The target is the Co2+/Mg2+ efflux protein ApaG from Planctomycetota.

Target sequence: MQSSPPASSRRPACRGSESTSNGFRIAVFPTYLPDHSDPEARQFIFGYRIRIANESQITAQLLLRHWTIVDAHGRGNEVQGEGVVGQQPILRPGQSFEYSSFCPLPTAWGTMEGHYVFQREGDESIFEVPIARFYLVAPTETN

Starting minibinder sequence: EKVRIRIYPDGFLEIQFIEDDVSEEDLFDAFMDAVSENPNLSLKKFKKFWKLLKEFWKEFRKERQ

Co-folded model of the target and the binder:
């Protein structure tokens, strides 16, 4: 009598990211959403959760977001806007902000990366906080 | 306010859970507020977004065990 996991249980999966810049840590947790996807129609839906943590000694306000989204064919799309979730949160030392969103892709995998633009309280100086590339992967055939 | 939802004109959706004790009714109320700010939202997208929001909500509640 022997039981082992089937080979299909080792399918590729999304890979998150984490990076810190200027004492602001960005962590991203992506997942494939099969119940919301339609591979036959080349619609692959991915959810992602982002945690923005101010681990610095300064207070700053998130002003802008910028995303670069690339599918498996190397086709890019840019998304930018003011704030997140209709907000421009002010993060004091030790505070964090967390939100979720989704990304549709016409391919079974792709990447996202980008940055937030923050403004420091006091001197109003501007700085960017990178969002390190993360990988959106559906557990299907290679294309 | 327990949960915040933003629907963007280009068809994206974002959600933030502010408090730990978000009920399905709280989720729906926030969703309807976001819908009211987007009068051209199609019924197809309305149904799609509601399913997505419930998925995010279920994951959020699972992490609170």
């Amino acid at each position: 009598m022997q039981s082992s996991p089937p080979a299909s249980s080792r399918r590729p999966a999304c890979r998150g990211s984490e990076s810190t810049s200027n004492g602001f840590r960005i962590a991203v947790f992506p997942t494939y959403l099969p119940d919301h996807s339609d591979p036959e129609a080349r619609q692959f839906i991915f959810g992602y959760r982002i945690r923005i943590a101010n681990e610095s000694q300064i207070t700053a306000q998130l002003l802008l977001r910028h995303w670069t989204i690339v599918d498996a064919h190397g086709r890019g799309n840019e998304v930018q806007g003011e704030g997140v979730v209709g907000q421009q949160p002010i993060l004091r030392p030790g505070q964090s902000f967390e939100y979720s969103s989704f990304c549709p892709l016409p391919t079974a995998w792709g990447t996202m990366e980008g940055h937030y633009v923050f403004q420091r309280e006091g001197d109003e100086s501007i700085f960017e906080v990178p969002i390190a590339r993360f990988y959106l992967v559906a557990p299907t055939e290679t294309n | 306010e327990k949960v915040r939802i933003r629907i963007y004109p280009d068809g994206f959706l974002e959600i933030q859970f502010i408090e730990d004790d978000v009920s399905e009714e709280d989720l729906f109320d926030a969703f309807m507020d976001a819908v009211s700010e987007n009068p051209n939202l199609s019924l197809k997208k309305f149904k799609k977004f509601w399913k997505l929001l419930k998925e995010f909500w279920k994951e959020f509640r699972k992490e609170r065990q």

Every structure and binding outcome described here is a computational prediction rather than a measurement.

## Position 4

What consequence does R4->L have for binding? Binding is predicted to become weaker. On the binder's first strand, R4 lies against target V85 and Q87, while leucine reaches only Q87. Binder Q16 gains a hydrogen bond to Q87, but apparently this cannot replace arginine's longer reach.

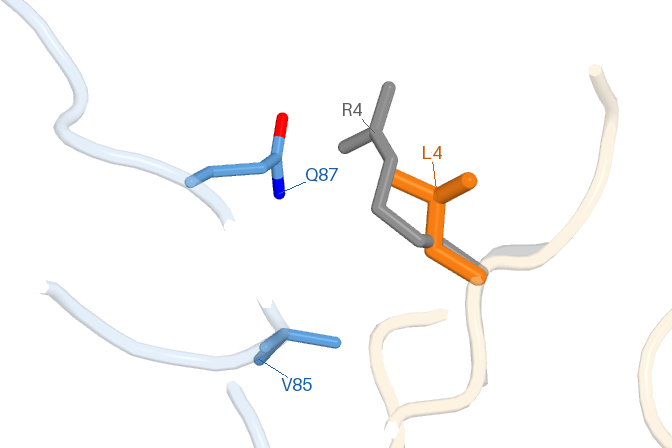
R4->L beside target V85 and Q87, with the old side chain gray, the new one orange and target residues blue. Only one of the repeated predictions is pictured each time, with dashes for its possible hydrogen bonds; some don't hold up in repeat predictions, and the text doesn't count them.

## Position 6

What does R6->E do to the strength of the complex? Nothing notable, in the prediction. Either side chain at this first-strand position rests against target V85 and G86, suggesting that charge matters little here. The starting design remains the running best.

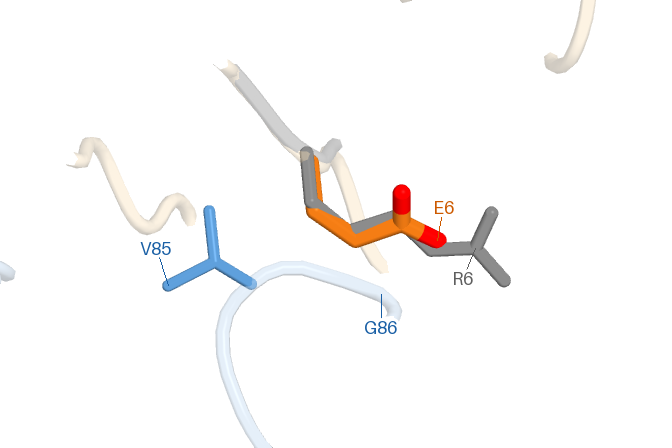
R6->E beside target V85 and G86.

## Positions 14 and 63

Is the variant with E14->W and E63->F predicted to bind more strongly? No, it is predicted to bind far more weakly. On the binder's second strand, E14 forms a salt bridge with target R65, hydrogen-bonds to the V85 backbone and touches V85 and Y99. On its second helix, E63 pairs with target R49. Aromatic rings cannot replace those salt bridges, but the variant cannot be placed reliably, and neither mutation can be blamed alone.

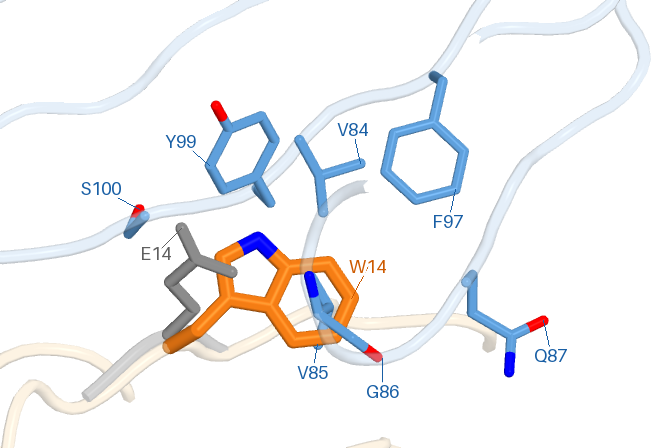
E14->W, laid onto the earlier design's pose, near target V85, F97 and Y99.

## Position 55

Is there any binding benefit from E55->T? Yes, a predicted benefit. On the binder's second helix, E55 simply leans against target H36, whereas threonine hydrogen-bonds to it. A short side chain bearing a hydroxyl seems well matched to this histidine. The variant becomes the running best.

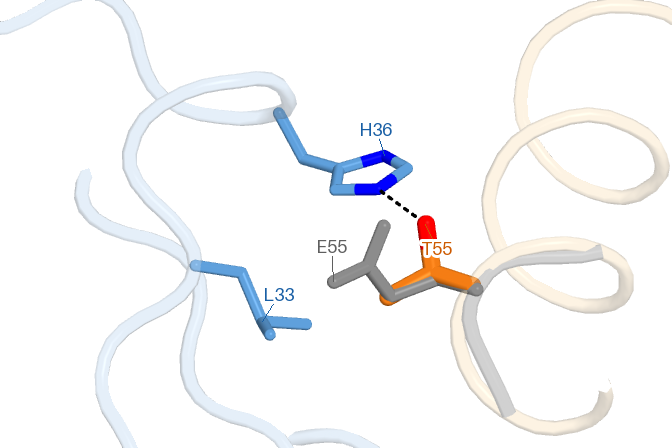
E55->T near target L33 and H36.

## Positions 5 and 8

What is the binding outcome of I5->V with Y8->E? A large predicted reduction. On the binder's first strand, I5 only grazes target V85, and valine makes no lasting contact. Binder Y8 lies along target R65 and hydrogen-bonds to the backbone of V85 and G86. Glutamate trades those bonds for a salt bridge with R65, while binder E14 loses touch with target Y99. The trade looks poor, though I5->V may contribute.

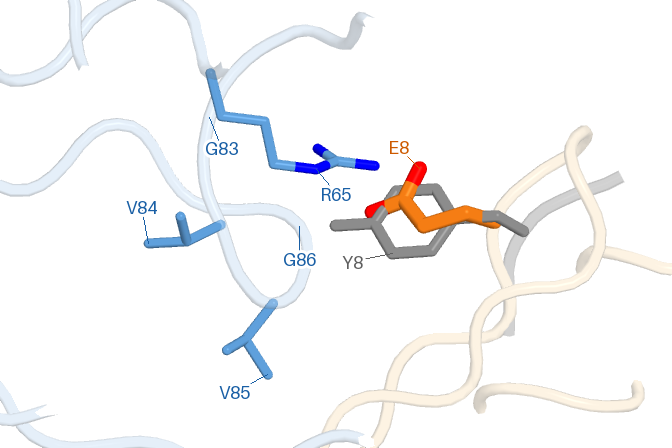
Y8->E near target R65, V85 and G86.

## Positions 13 and 14

What consequence do L13->Y and E14->W have for binding? Predicted binding becomes far weaker. On the binder's second strand, L13 hydrogen-bonds through its backbone to target S101 and touches F102, while E14 holds target R65 and V85. No dependable arrangement emerges for the variant. Both variants containing E14->W behave this way, which casts suspicion on it without isolating it.

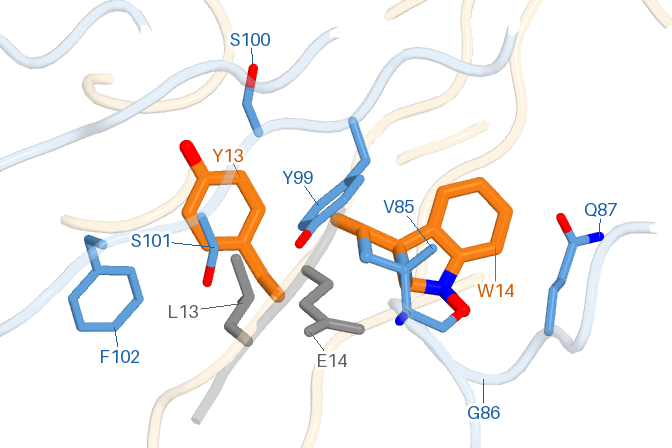
E14->W and L13->Y near target V85, Y99, S101 and F102.

## Position 15

What does I15->F do to the strength of the complex? It weakens the modelled complex greatly. On the binder's second strand, I15 pairs backbone to backbone with target S100 and rests against it. Phenylalanine keeps both contacts and reaches target F102, but binder F56 exchanges target S101 for L33. The bulky ring may be displacing its neighbours.

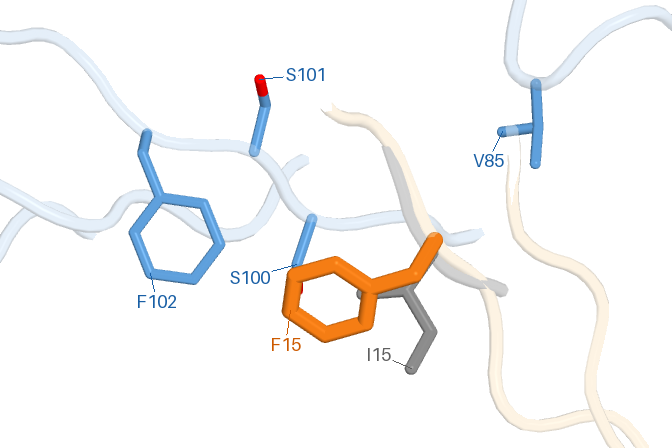
I15->F near target S100, S101 and F102.

## Positions 4 and 52

Is the variant with R4->Q and L52->T predicted to bind more strongly? No, far weaker binding is expected. Binder R4 meets target V85 and Q87, and L52, on the second helix, meets target H36 and F102. The variant's placement is too uncertain to reveal new contacts. Both side chains become shorter and offer less nonpolar surface, so either could be responsible.

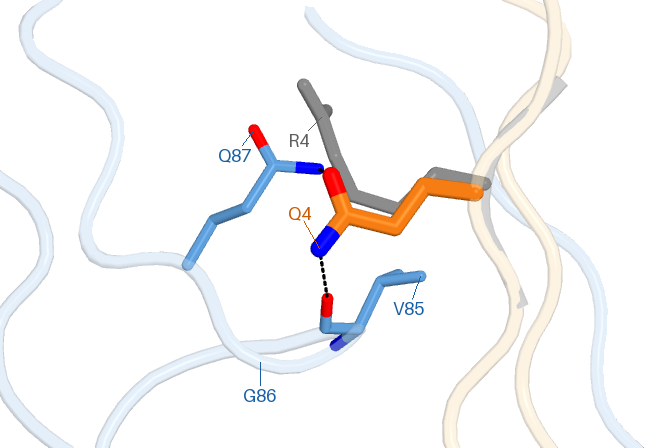
R4->Q near target V85, G86 and Q87.

## Valine at position 15

Is there any binding benefit from I15->V? Neither benefit nor harm is predicted. Valine preserves the backbone pairing and the contact with target S100. Like isoleucine, it branches at the beta carbon, a shape that suits strands. The running best keeps I15.

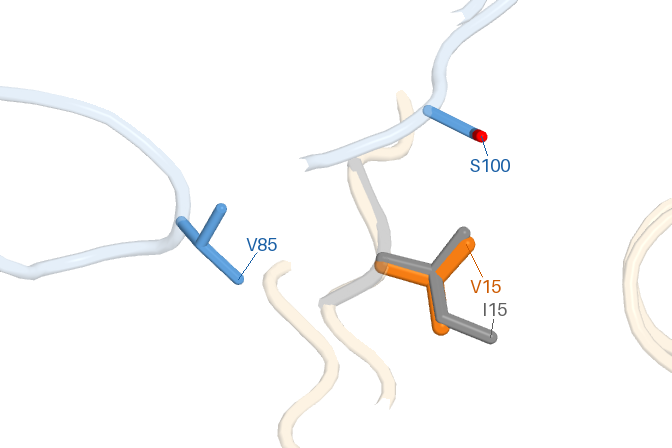
I15->V beside target V85 and S100.

## Positions 6 and 57

What is the binding outcome of R6->K with W57->L? A predicted improvement. Lysine touches target V85 and G86 as arginine does, and position 57, on the binder's second helix, has no persistent target contact before or after. Elsewhere, binder R4 gains a hydrogen bond to target Q87, and binder E63 settles against target R49. However, binder Y8 loses its bond to target G86, and binder F56 leaves target G47. These mixed shifts do not clearly explain the gain. Both mutations join E55->T in the running best.

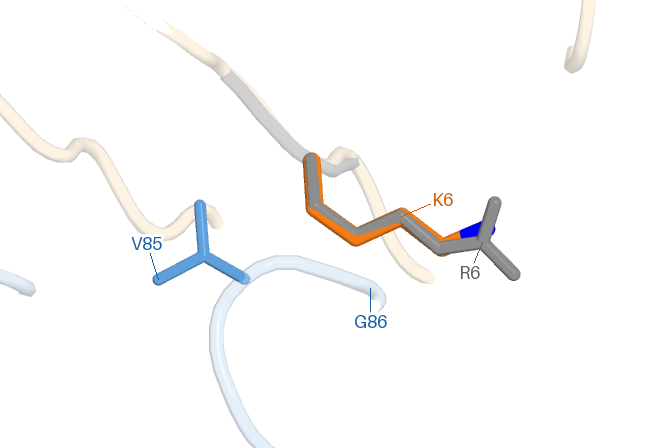
R6->K beside target V85 and G86.

## Position 15 revisited

What consequence does I15->V have in this new background? None; predicted binding is essentially unchanged. The contacts with target S100 again survive, so isoleucine's extra carbon seems dispensable. The running best stays as it is.

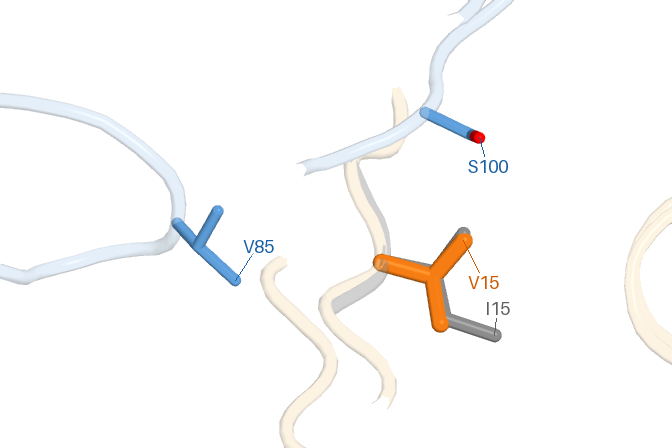
I15->V with target V85 and S100.

## Positions 8 and 15

What do Y8->D and I15->Q do to the strength of the complex? They are predicted to weaken it greatly. Aspartate forms a salt bridge with target R65 but gives up tyrosine's close fit there and its bond to the V85 backbone. Glutamine keeps the strand pairing and adds hydrogen bonds to target S100. Polar groups must shed water to make such bonds, which may cancel the gain, but the two mutations' effects cannot be separated.

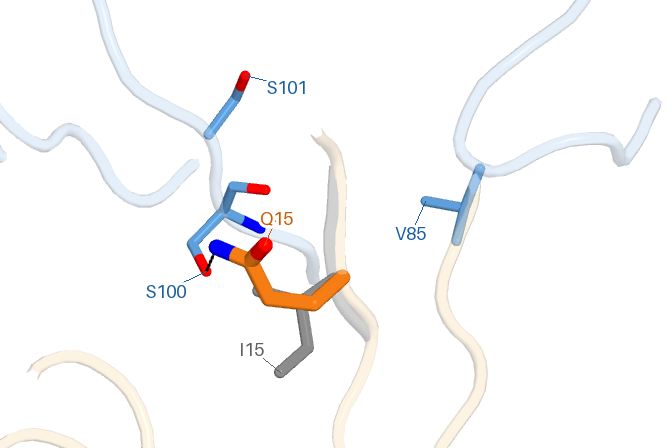
I15->Q near target V85, S100 and S101.

## Positions 8 and 15 revisited

Is the variant with Y8->W and I15->L predicted to bind more strongly? No, it is predicted to bind more weakly. Tryptophan touches target R65 and G86 but lacks the hydrogen bond to V85. Leucine keeps the backbone bond to target S100, yet neither it nor binder F56 now nestles against that residue. Keeping the aromatic and aliphatic character of this pair is apparently not enough.

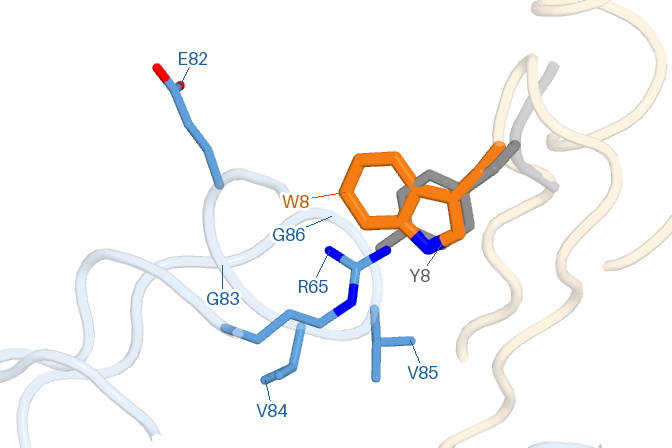
Y8->W near target R65, V85 and G86.

## Position 56

Is there any binding benefit from F56->Y? None; it is a large predicted liability. On the binder's second helix, F56 covers target S100 and S101. Tyrosine does too, and adds hydrogen bonds to the backbone of S101 and F102. Meanwhile, binder R4 loses its bond to target Q87, and binder E63 fits less closely against target R49. Accommodating the hydroxyl may strain the wider interface.

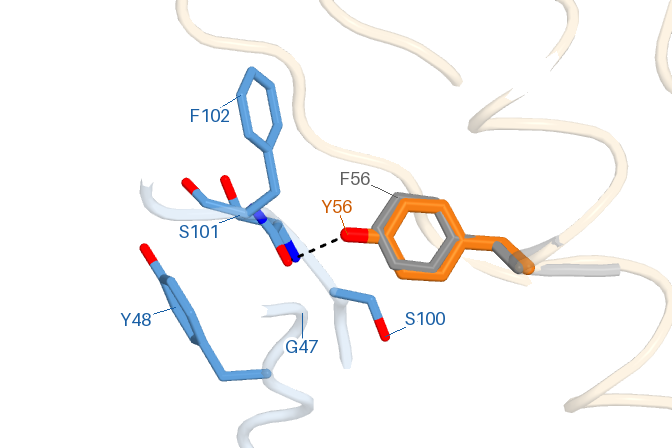
F56->Y near target G47, S100, S101 and F102.

## Positions 33, 48 and 52

What is the binding outcome of D33->K, K48->F and L52->I together? A predicted improvement. Position 33, on the binder's first helix, makes no lasting target contact either way. On the second helix, K48 makes none either, but phenylalanine there reaches target I45 and F102. Isoleucine at 52 keeps target H36 and F102 and adds L33. A broader hydrophobic patch is a plausible cause, though no single mutation is isolated. All three enter the running best.

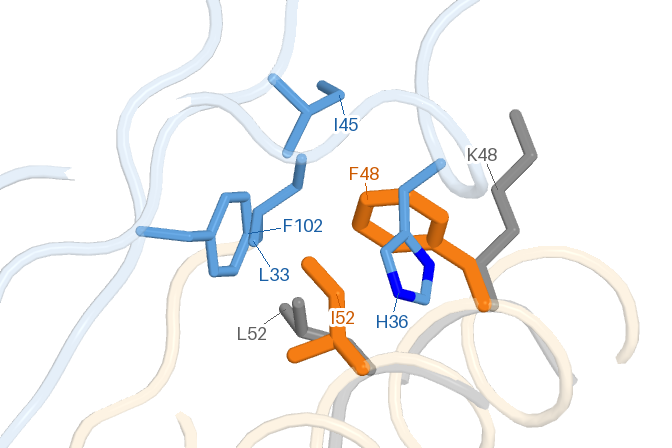
L52->I and K48->F near target L33, H36, I45 and F102.

## Positions 15, 38 and 51

What consequence do I15->V, N38->V and K51->G have for binding? Predicted binding stays about the same. Valine again preserves the contacts with target S100, and binder loop position 38 has no steady partner on the target with either residue. On the second helix, glycine replaces K51's contact with target H36 by a backbone hydrogen bond, while binder I52 loses target F102. These changes may offset each other, and none is carried forward.

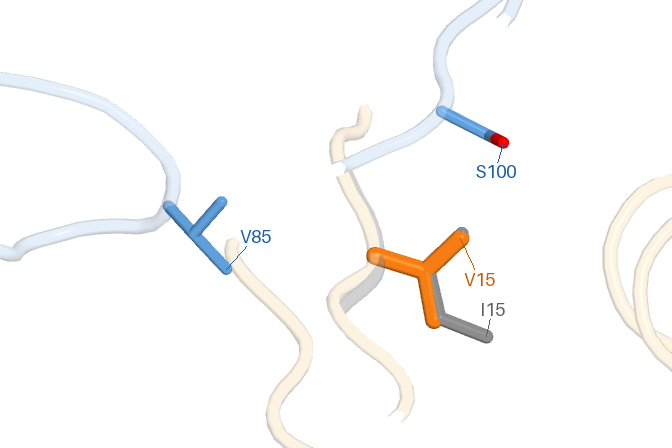
I15->V next to target V85 and S100.

## What this target wants

The overall best design carries R6->K, D33->K, K48->F, L52->I, E55->T and W57->L. It is predicted to bind far better than the start, with a confidently modelled interface.

Final sequence: EKVRIKIYPDGFLEIQFIEDDVSEEDLFDAFMKAVSENPNLSLKKFKFFWKILKTFLKEFRKERQ

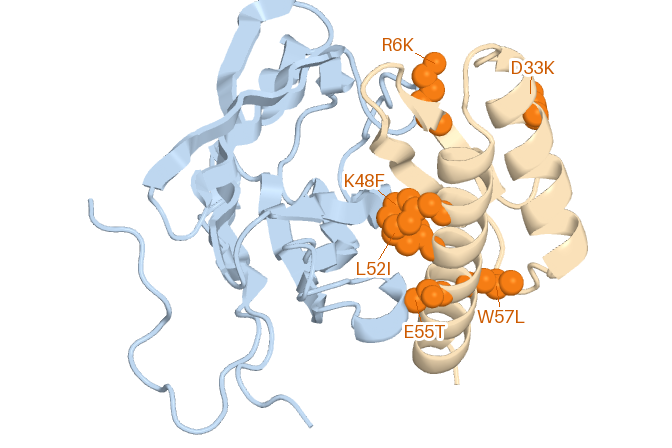
The whole final complex, with the target pale blue, the binder pale orange and side chains that differ from the start as orange spheres.

The predictions favor a binder strand whose backbone, at positions 13 and 15, bonds to target S101 and S100, with beta-branched isoleucine or valine at 15. Around the target's V85 loop and R65, they favor binder R4 for its reach, Y8 for its ring and hydroxyl, and E14 for its salt bridge and hydrogen bond. Binder position 6 tolerates either charge.

On the binder's second helix, they favor hydrophobic F48, F49 and I52 around target F102, a small hydrogen-bonding T55 beside target H36, and phenylalanine at 56. Binder E63 and R64 add salt bridges to target R49 and E98, respectively.

The predictions argue against leucine at binder position 4, phenylalanine at 15 and tyrosine at 56. With less certainty, because the mutations come in pairs, they also argue against replacing Y8 or E14, or putting threonine at 52. Above all, they do not reward a new hydrogen bond or salt bridge automatically: the surrounding fit seems to matter as much.